# Swapping side chains on a nanobody against a Paenibacillus NTF2 family protein

The target is a nuclear transport factor 2 (NTF2) family protein from Paenibacillus.

Target sequence: MSVYYSQQIDNVERNGKAPYDKITLLVRNQCPQQSNLLVRLTANDAVFAQHLHRLMPTGVPNAEVQLSDIRLIGGKIVVQLFTTISGRHPLDVILRVYNRRGHIIHEWGMLSFTEITG

Starting nanobody, numbered sequentially like the target: QVQLQESGGGLVQAGGSLRLSCAASERIVSTYAMGWFRQGPGKEREFAAAILRRDGITYYADSVKGRFTISRDNDKNTVYLQMNSLKPDDTAVYYCAALKSFSYEYGEYTPEPAYWGQGTQVTVSS

Here is the predicted structure of the unmutated complex.
Amino acid sequence: MSVYYSQQIDNVERNGKAPYDKITLLVRNQCPQQSNLLVRLTANDAVFAQHLHRLMPTGVPNAEVQLSDIRLIGGKIVVQLFTTISGRHPLDVILRVYNRRGHIIHEWGMLSFTEITG
Amino acid sequence: QVQLQESGGGLVQAGGSLRLSCAASERIVSTYAMGWFRQGPGKEREFAAAILRRDGITYYADSVKGRFTISRDNDKNTVYLQMNSLKPDDTAVYYCAALKSFSYEYGEYTPEPAYWGQGTQVTVSS
Repeated sequence: MSVYYSQQIDNVERNGKAPYDKITLLVRNQCPQQSNLLVRLTANDAVFAQHLHRLMPTGVPNAEVQLSDIRLIGGKIVVQLFTTISGRHPLDVILRVYNRRGHIIHEWGMLSFTEITG
Repeated sequence: QVQLQESGGGLVQAGGSLRLSCAASERIVSTYAMGWFRQGPGKEREFAAAILRRDGITYYADSVKGRFTISRDNDKNTVYLQMNSLKPDDTAVYYCAALKSFSYEYGEYTPEPAYWGQGTQVTVSS
């Protein structure tokens, strides 16, 4: 089991409005084994959304999942990825953060995530 | 191992056009957001253009917007920079980069390169 943390998204309200509205997350399994994936979103360390998926092996249909229009709440947001496969580079990830006008403010790849093992 | 190699630089008259290419090893161009940066004489390296992962959304520095076009060919694993209406101020070493992240907020670009090419010289004569 491997755990990956995104960079913190600072969505603290300013003038009564949080600056970011939603995220889109694409996760692709790069391993020959299928994997279970838990996506967890926290705001100020409190969980506000969870998504569970099975990713088929790389090269097989359903080896990736796209989670669109995940709405954010106010606070300091972290996206956590839990996978049942460990090893060298088991996932590929695209995380996009959108403002309230629908513009992409951040695009982060897997290299921007921090791995926590053991 | 990730390798990025620029080509297509050279000497061109002001008002002219030039197309740079960045050939990548492996599947870099289809996996990463890609960017072009430039460093003029006595200046710091600066952002010029970026193309985001998959859907090809592009961003340009104000100094090149409307004149430069970034594009990519995933099958050839190559990124291009088409430069039109060139000015002497465009004289620089141009670098291709694979980006681990890209941010645009409040009119500011914050690209975060992971891998760099070696650079290609562009010289624009008056």

Every structure and outcome here is computed, and nothing has been measured.

## Step 1: E105S

Q: In the binder's CDR3, E105 hydrogen-bonds to target Y20 and packs against Y20 and I105. What does serine do here?

A: Predicted binding is reduced, and the model cannot place the binder reliably. Serine is probably too short to reach those target side chains.

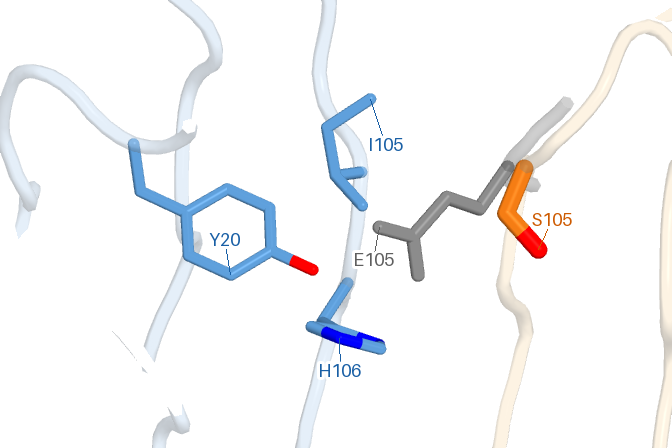
E105S near target Y20, I105 and H106, with the old side chain gray, the new one orange and target residues blue. The close-ups each come from a single predicted structure, whose polar contacts are dashed; some don't hold up in repeat predictions, and the text doesn't count them.

## Step 2: F102Y

Q: Binder F102, in CDR3, pairs backbone to backbone with target E107. What does an added hydroxyl do?

A: It is expected to hurt, and the binding mode becomes uncertain. A backbone contact alone does not explain this sensitivity.

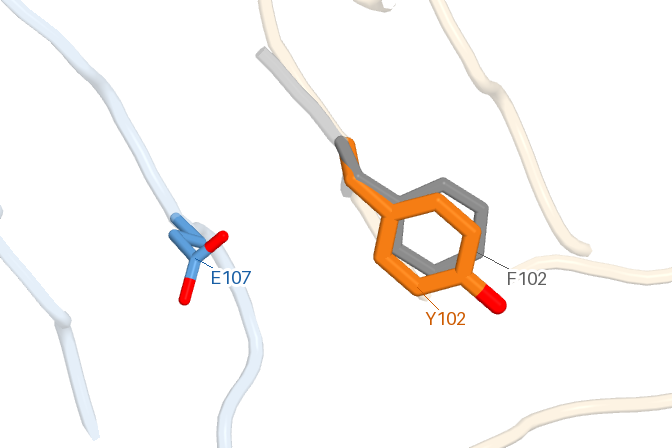
F102Y beside target E107.

## Step 3: L52Y+E105M

Q: Binder L52, in CDR2, rests against target I104 and E107, while E105 meets target Y20 and I105. How do tyrosine and methionine fare?

A: The pair badly underperforms in silico. No dependable complex emerges, and either swap could be responsible.

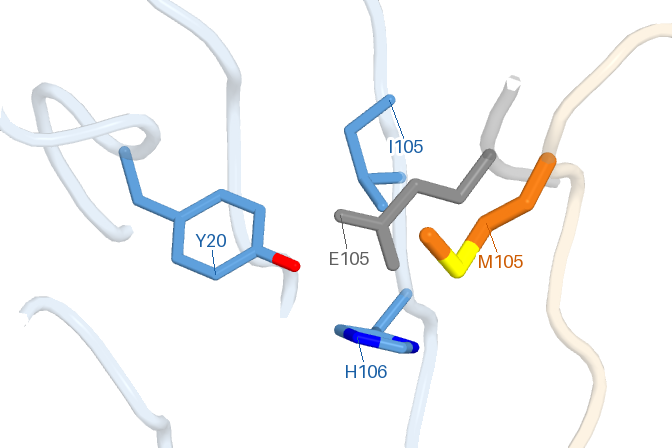
E105M with target Y20, I105 and H106.

## Step 4: F102E+E112K

Q: In CDR3, binder F102 pairs with target E107 and binder E112 grazes target Q7. What happens when both charges change?

A: Predicted binding is sharply reduced, with no clear placement. A glutamate near target E107 might be repelled, but the swaps cannot be separated.

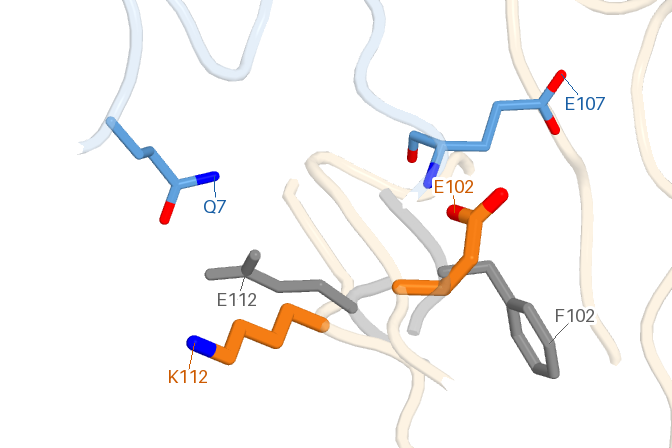
F102E+E112K with target Q7 and E107.

## Step 5: E105L+T110S

Q: Binder E105 touches target Y20 and I105, while T110 in CDR3 has no lasting partner. What do leucine and serine change?

A: Predicted binding is essentially unchanged, so the starting design remains the current lead. Leucine keeps the packing without the hydrogen bond, and S110 stays unengaged. Binder R53 shifts from target E107 toward D92, and binder K100 loses its backbone bond to target G109.

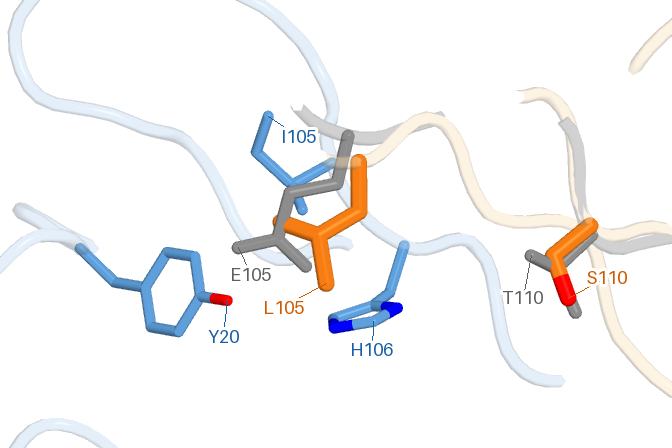
E105L+T110S, shown with target Y20, I105 and H106.

## Step 6: L52Y

Q: What happens when only binder L52, lying against target I104 and E107, becomes tyrosine?

A: This is predicted to be very damaging, leaving no credible arrangement. The ring may be too bulky, and this swap alone could account for step 3.

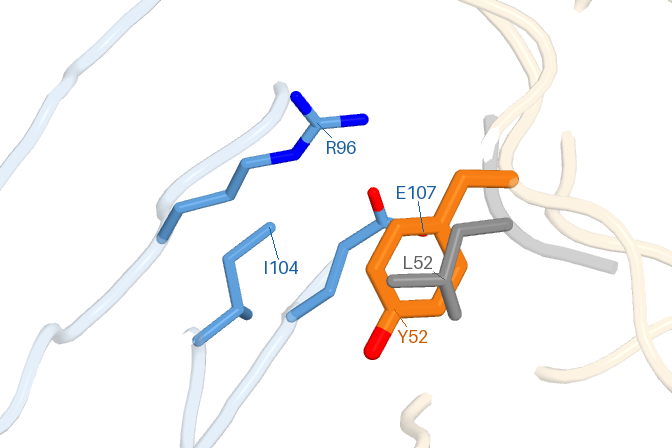
L52Y among target R96, I104 and E107.

## Step 7: E105L

Q: Binder E105 bonds to target Y20 and leans on target I105. What does leucine do by itself?

A: It is predicted to be tolerated, with no gain, and is not kept. Leucine still packs on target I105, and binder R53 again turns toward target D92. Given the serine result, nonpolar contact seems to matter more here than charge.

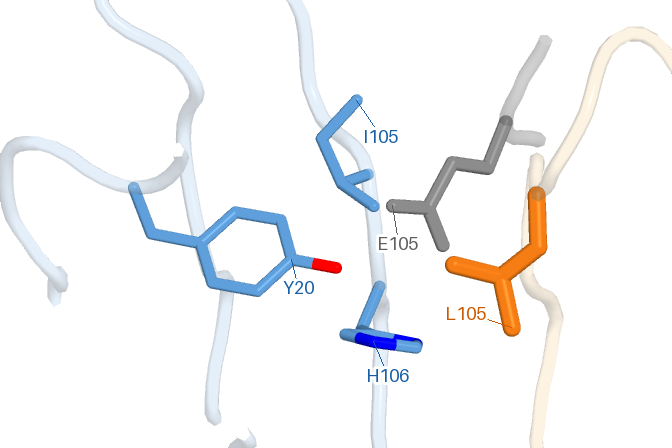
E105L near target Y20, I105 and H106.

## Step 8: L52E+D55T

Q: In CDR2, binder L52 contacts target I104 and E107, and D55 forms a salt bridge with target R96. How do glutamate and threonine compare?

A: They make a much poorer predicted binder, whose position is unresolved. Placing an acid beside target E107 and removing the partner of R96 are both plausible causes.

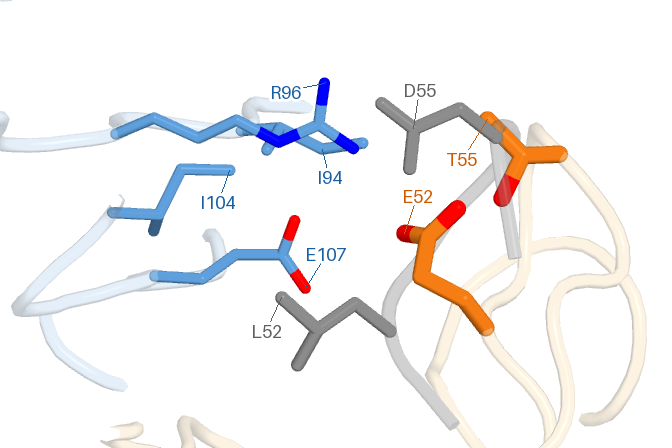
L52E+D55T with target I94, R96, I104 and E107.

## Step 9: L52N

Q: What about asparagine, similar in size but polar, where binder L52 meets target I104 and E107?

A: Predicted binding is greatly reduced, and the model settles on no trustworthy fit. Together with tyrosine, this suggests the site needs both modest size and a nonpolar surface.

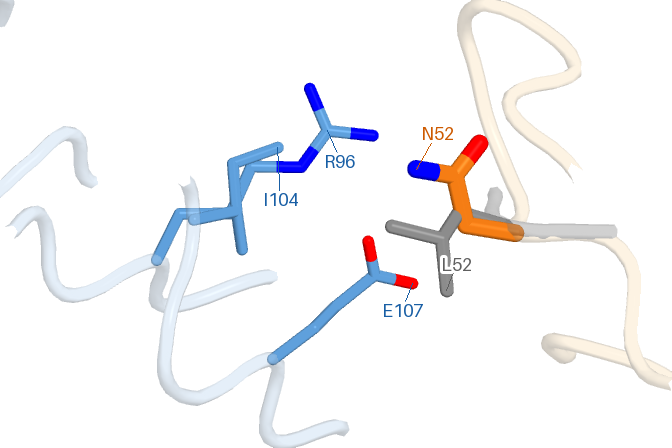
L52N among target R96, I104 and E107.

## Step 10: A33R

Q: Binder A33, in CDR1, only brushes target E107. What does arginine do?

A: It is predicted to be highly advantageous and becomes the current lead. R33 packs against target E107 and forms a salt bridge with it, while binder R53 leaves that side chain for target D92. The likely benefit is that each target acid now has its own positive partner.

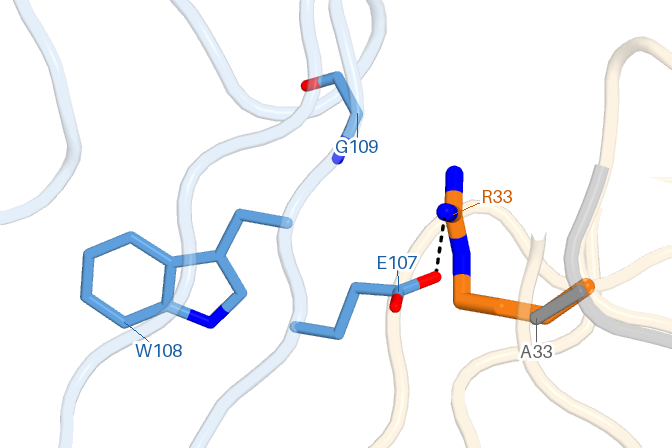
A33R with target E107, W108 and G109.

## Step 11: Y32F+R54N

Q: Binder Y32, in CDR1, sits on target L111. R54, in CDR2, packs on target L26 and I94 and pairs with E64, but lies near the like charge of R28. How do phenylalanine and asparagine fare?

A: Predicted binding is improved, and both swaps join the current lead. F32 keeps the L111 contact, N54 only skims L26 and I94, and binder K100 loses a hydrogen bond to target S112. Easing repulsion from R28 may help, though neither swap is tested alone.

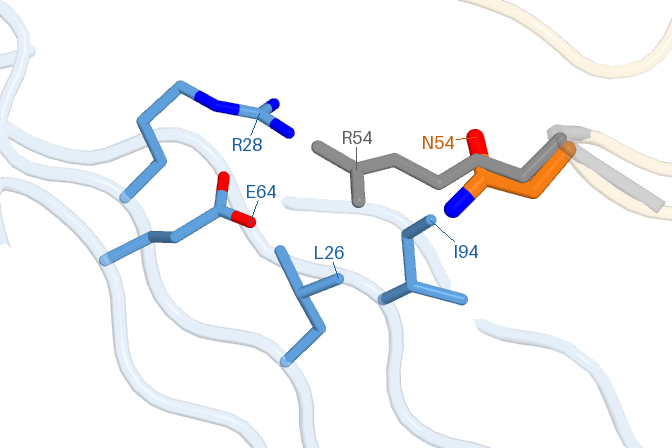
R54N with target L26, R28, E64 and I94.

## Step 12: K100S+S103T

Q: In CDR3, binder K100 pairs with the backbone of target G109 and packs on L111, while S103 bonds to and rests against target H106. What do serine and threonine do?

A: They are expected to hurt severely, and the docking is left in doubt. Serine may forfeit the L111 packing, or threonine's methyl may crowd H106.

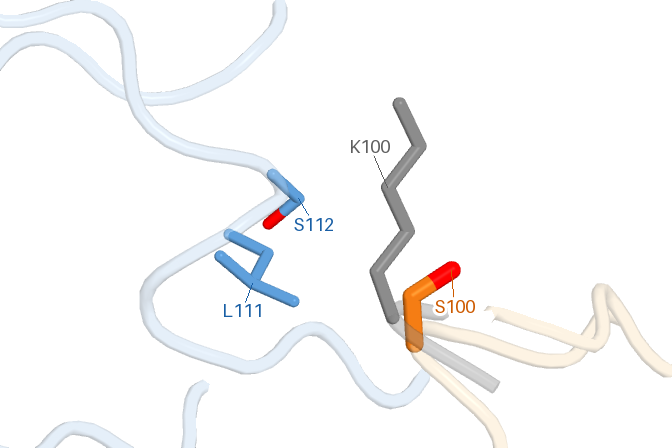
K100S near target L111 and S112.

## Step 13: F102W+S103R

Q: Binder F102 and S103 run along target E107 and H106. What happens with larger side chains at both?

A: The design underperforms heavily in silico and has no convincing placement. Extra bulk might disturb the backbone pairing, though the blame cannot be divided.

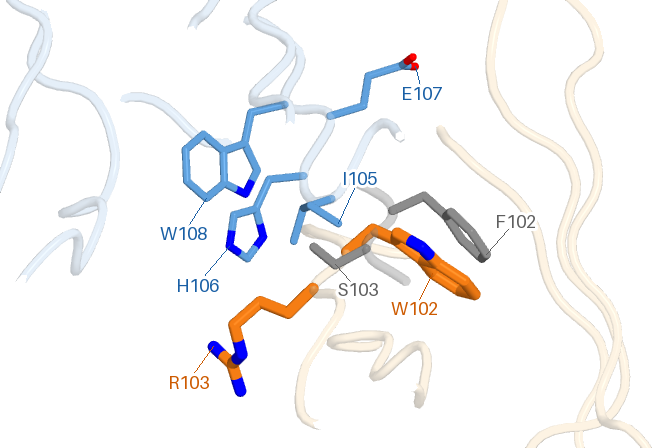
F102W+S103R along target I105, H106, E107 and W108.

## Step 14: Y104R

Q: Binder Y104, in CDR3, makes a backbone hydrogen bond with target I105. How does arginine compare?

A: Predicted binding is about unchanged, and the current lead stands. The bond persists, although binder E105 stops packing on target Y20. This position probably contributes mainly through its backbone.

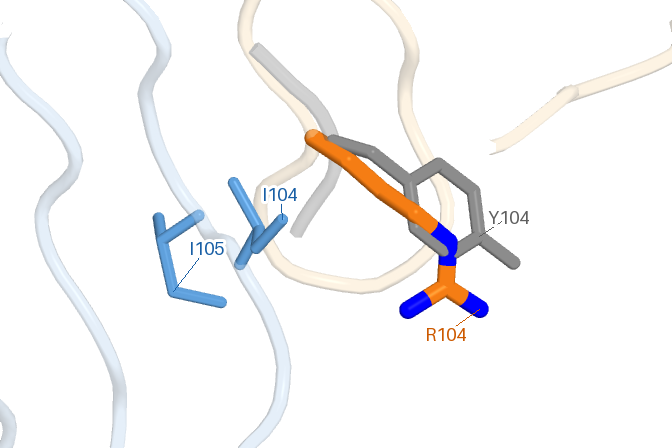
Y104R beside target I104 and I105.

## Step 15: F32M+R53K

Q: Binder F32 lies on target L111. R53, in CDR2, pairs with target D92, packs on I94, sits near R28 and makes backbone-mediated hydrogen bonds to R96 and E107. What do methionine and lysine change?

A: Predicted binding is strongly reduced. K53 keeps arginine's favorable contacts, whereas M32 hardly reaches L111. That points toward the lost ring, without isolating it.

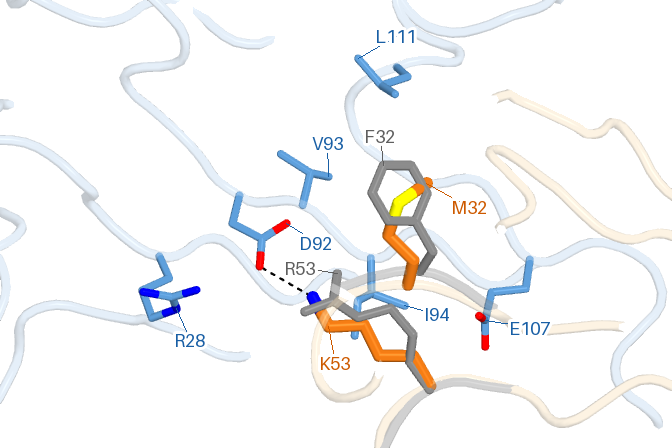
F32M+R53K with target R28, D92, V93, I94, E107 and L111.

## Step 16: R53A+Y104M

Q: Binder R53 sits among target R28, D92 and I94, and Y104 pairs with the backbone of target I105. What about alanine and methionine?

A: The pair outperforms in silico and becomes the current lead. A53 gives up the D92 salt bridge and the charge near R28, but retains the I94 packing and backbone bonds. M104 adds packing on target I104 and I105. Binder T31 now touches D92, while E105 loses its packing on target Y20.

Less repulsion or more nonpolar contact could explain the gain. The D92 bridge from step 10 appears dispensable.

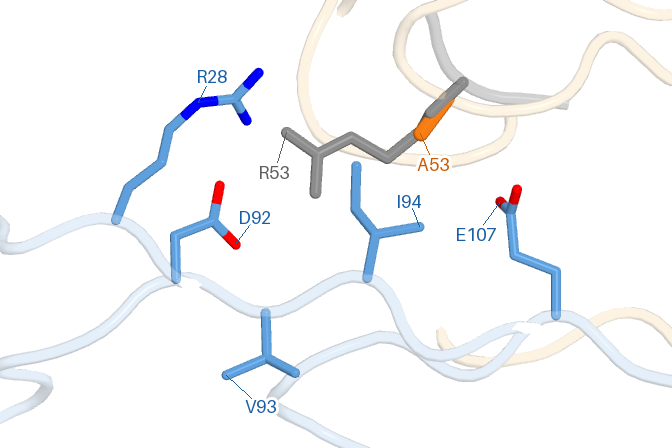
R53A with target R28, D92, V93, I94 and E107.

## Step 17: Y59R

Q: Binder Y59, in CDR2, lightly touches target I104. What does arginine do there?

A: It gives a poorer predicted binder. R59 finds no stable partner, and binder M104 stops packing on target I105. Tyrosine may help support this nonpolar patch.

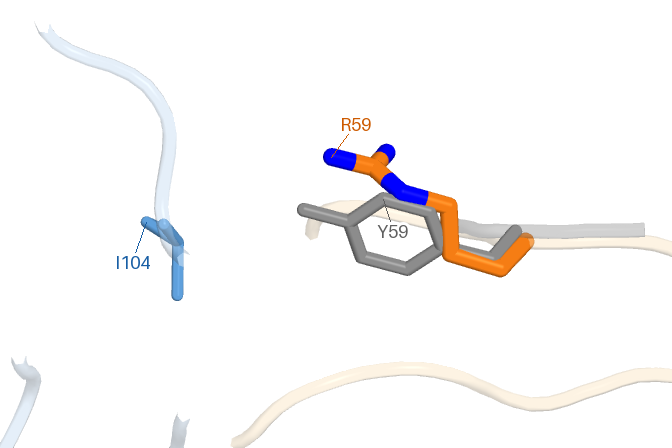
Y59R near target I104.

## Step 18: L52I+E105D

Q: Binder L52 now packs on target E107, and E105 bonds to target Y20 and packs on I105. How do their close chemical relatives fare?

A: The pair is predicted to be very damaging, with no reliable complex. Isoleucine's earlier branching may fit poorly, or aspartate may be too short.

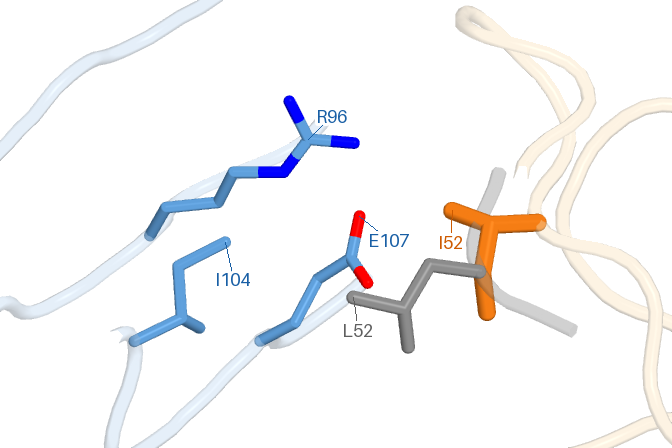
L52I among target R96, I104 and E107.

## What this target wants

The best design comes from step 16 and carries Y32F+A33R+R53A+R54N+Y104M. It is a far better predicted binder than the start, with a confidently modelled interface.

Final sequence: QVQLQESGGGLVQAGGSLRLSCAASERIVSTFRMGWFRQGPGKEREFAAAILANDGITYYADSVKGRFTISRDNDKNTVYLQMNSLKPDDTAVYYCAALKSFSMEYGEYTPEPAYWGQGTQVTVSS

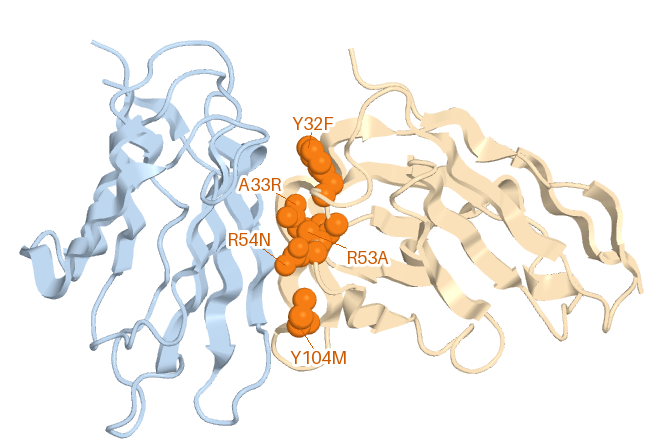
The final complex, with the target pale blue, the binder pale orange and changed side chains as orange spheres.

The predictions favor a CDR3 whose backbone, at binder positions 100, 102 and 104, pairs with target G109, E107 and I105. The clearest single gain is arginine at binder 33, facing target E107.

They also favor nonpolar cover. An aromatic ring at binder 32 joins K100 and Y115 on target L111, and methionine at 104 lies over target I104 and I105. Binder 105 seems to need the reach of glutamate or leucine. Near target R28, neutral residues at binder 53 and 54 appear suitable, though both arrive in paired swaps. Binder D55 supplies a salt bridge to target R96.

Avoid shortening binder 105 or replacing L52, Y59 or F102. Binder K100 and S103 are also best left alone, although that evidence comes only from combined swaps.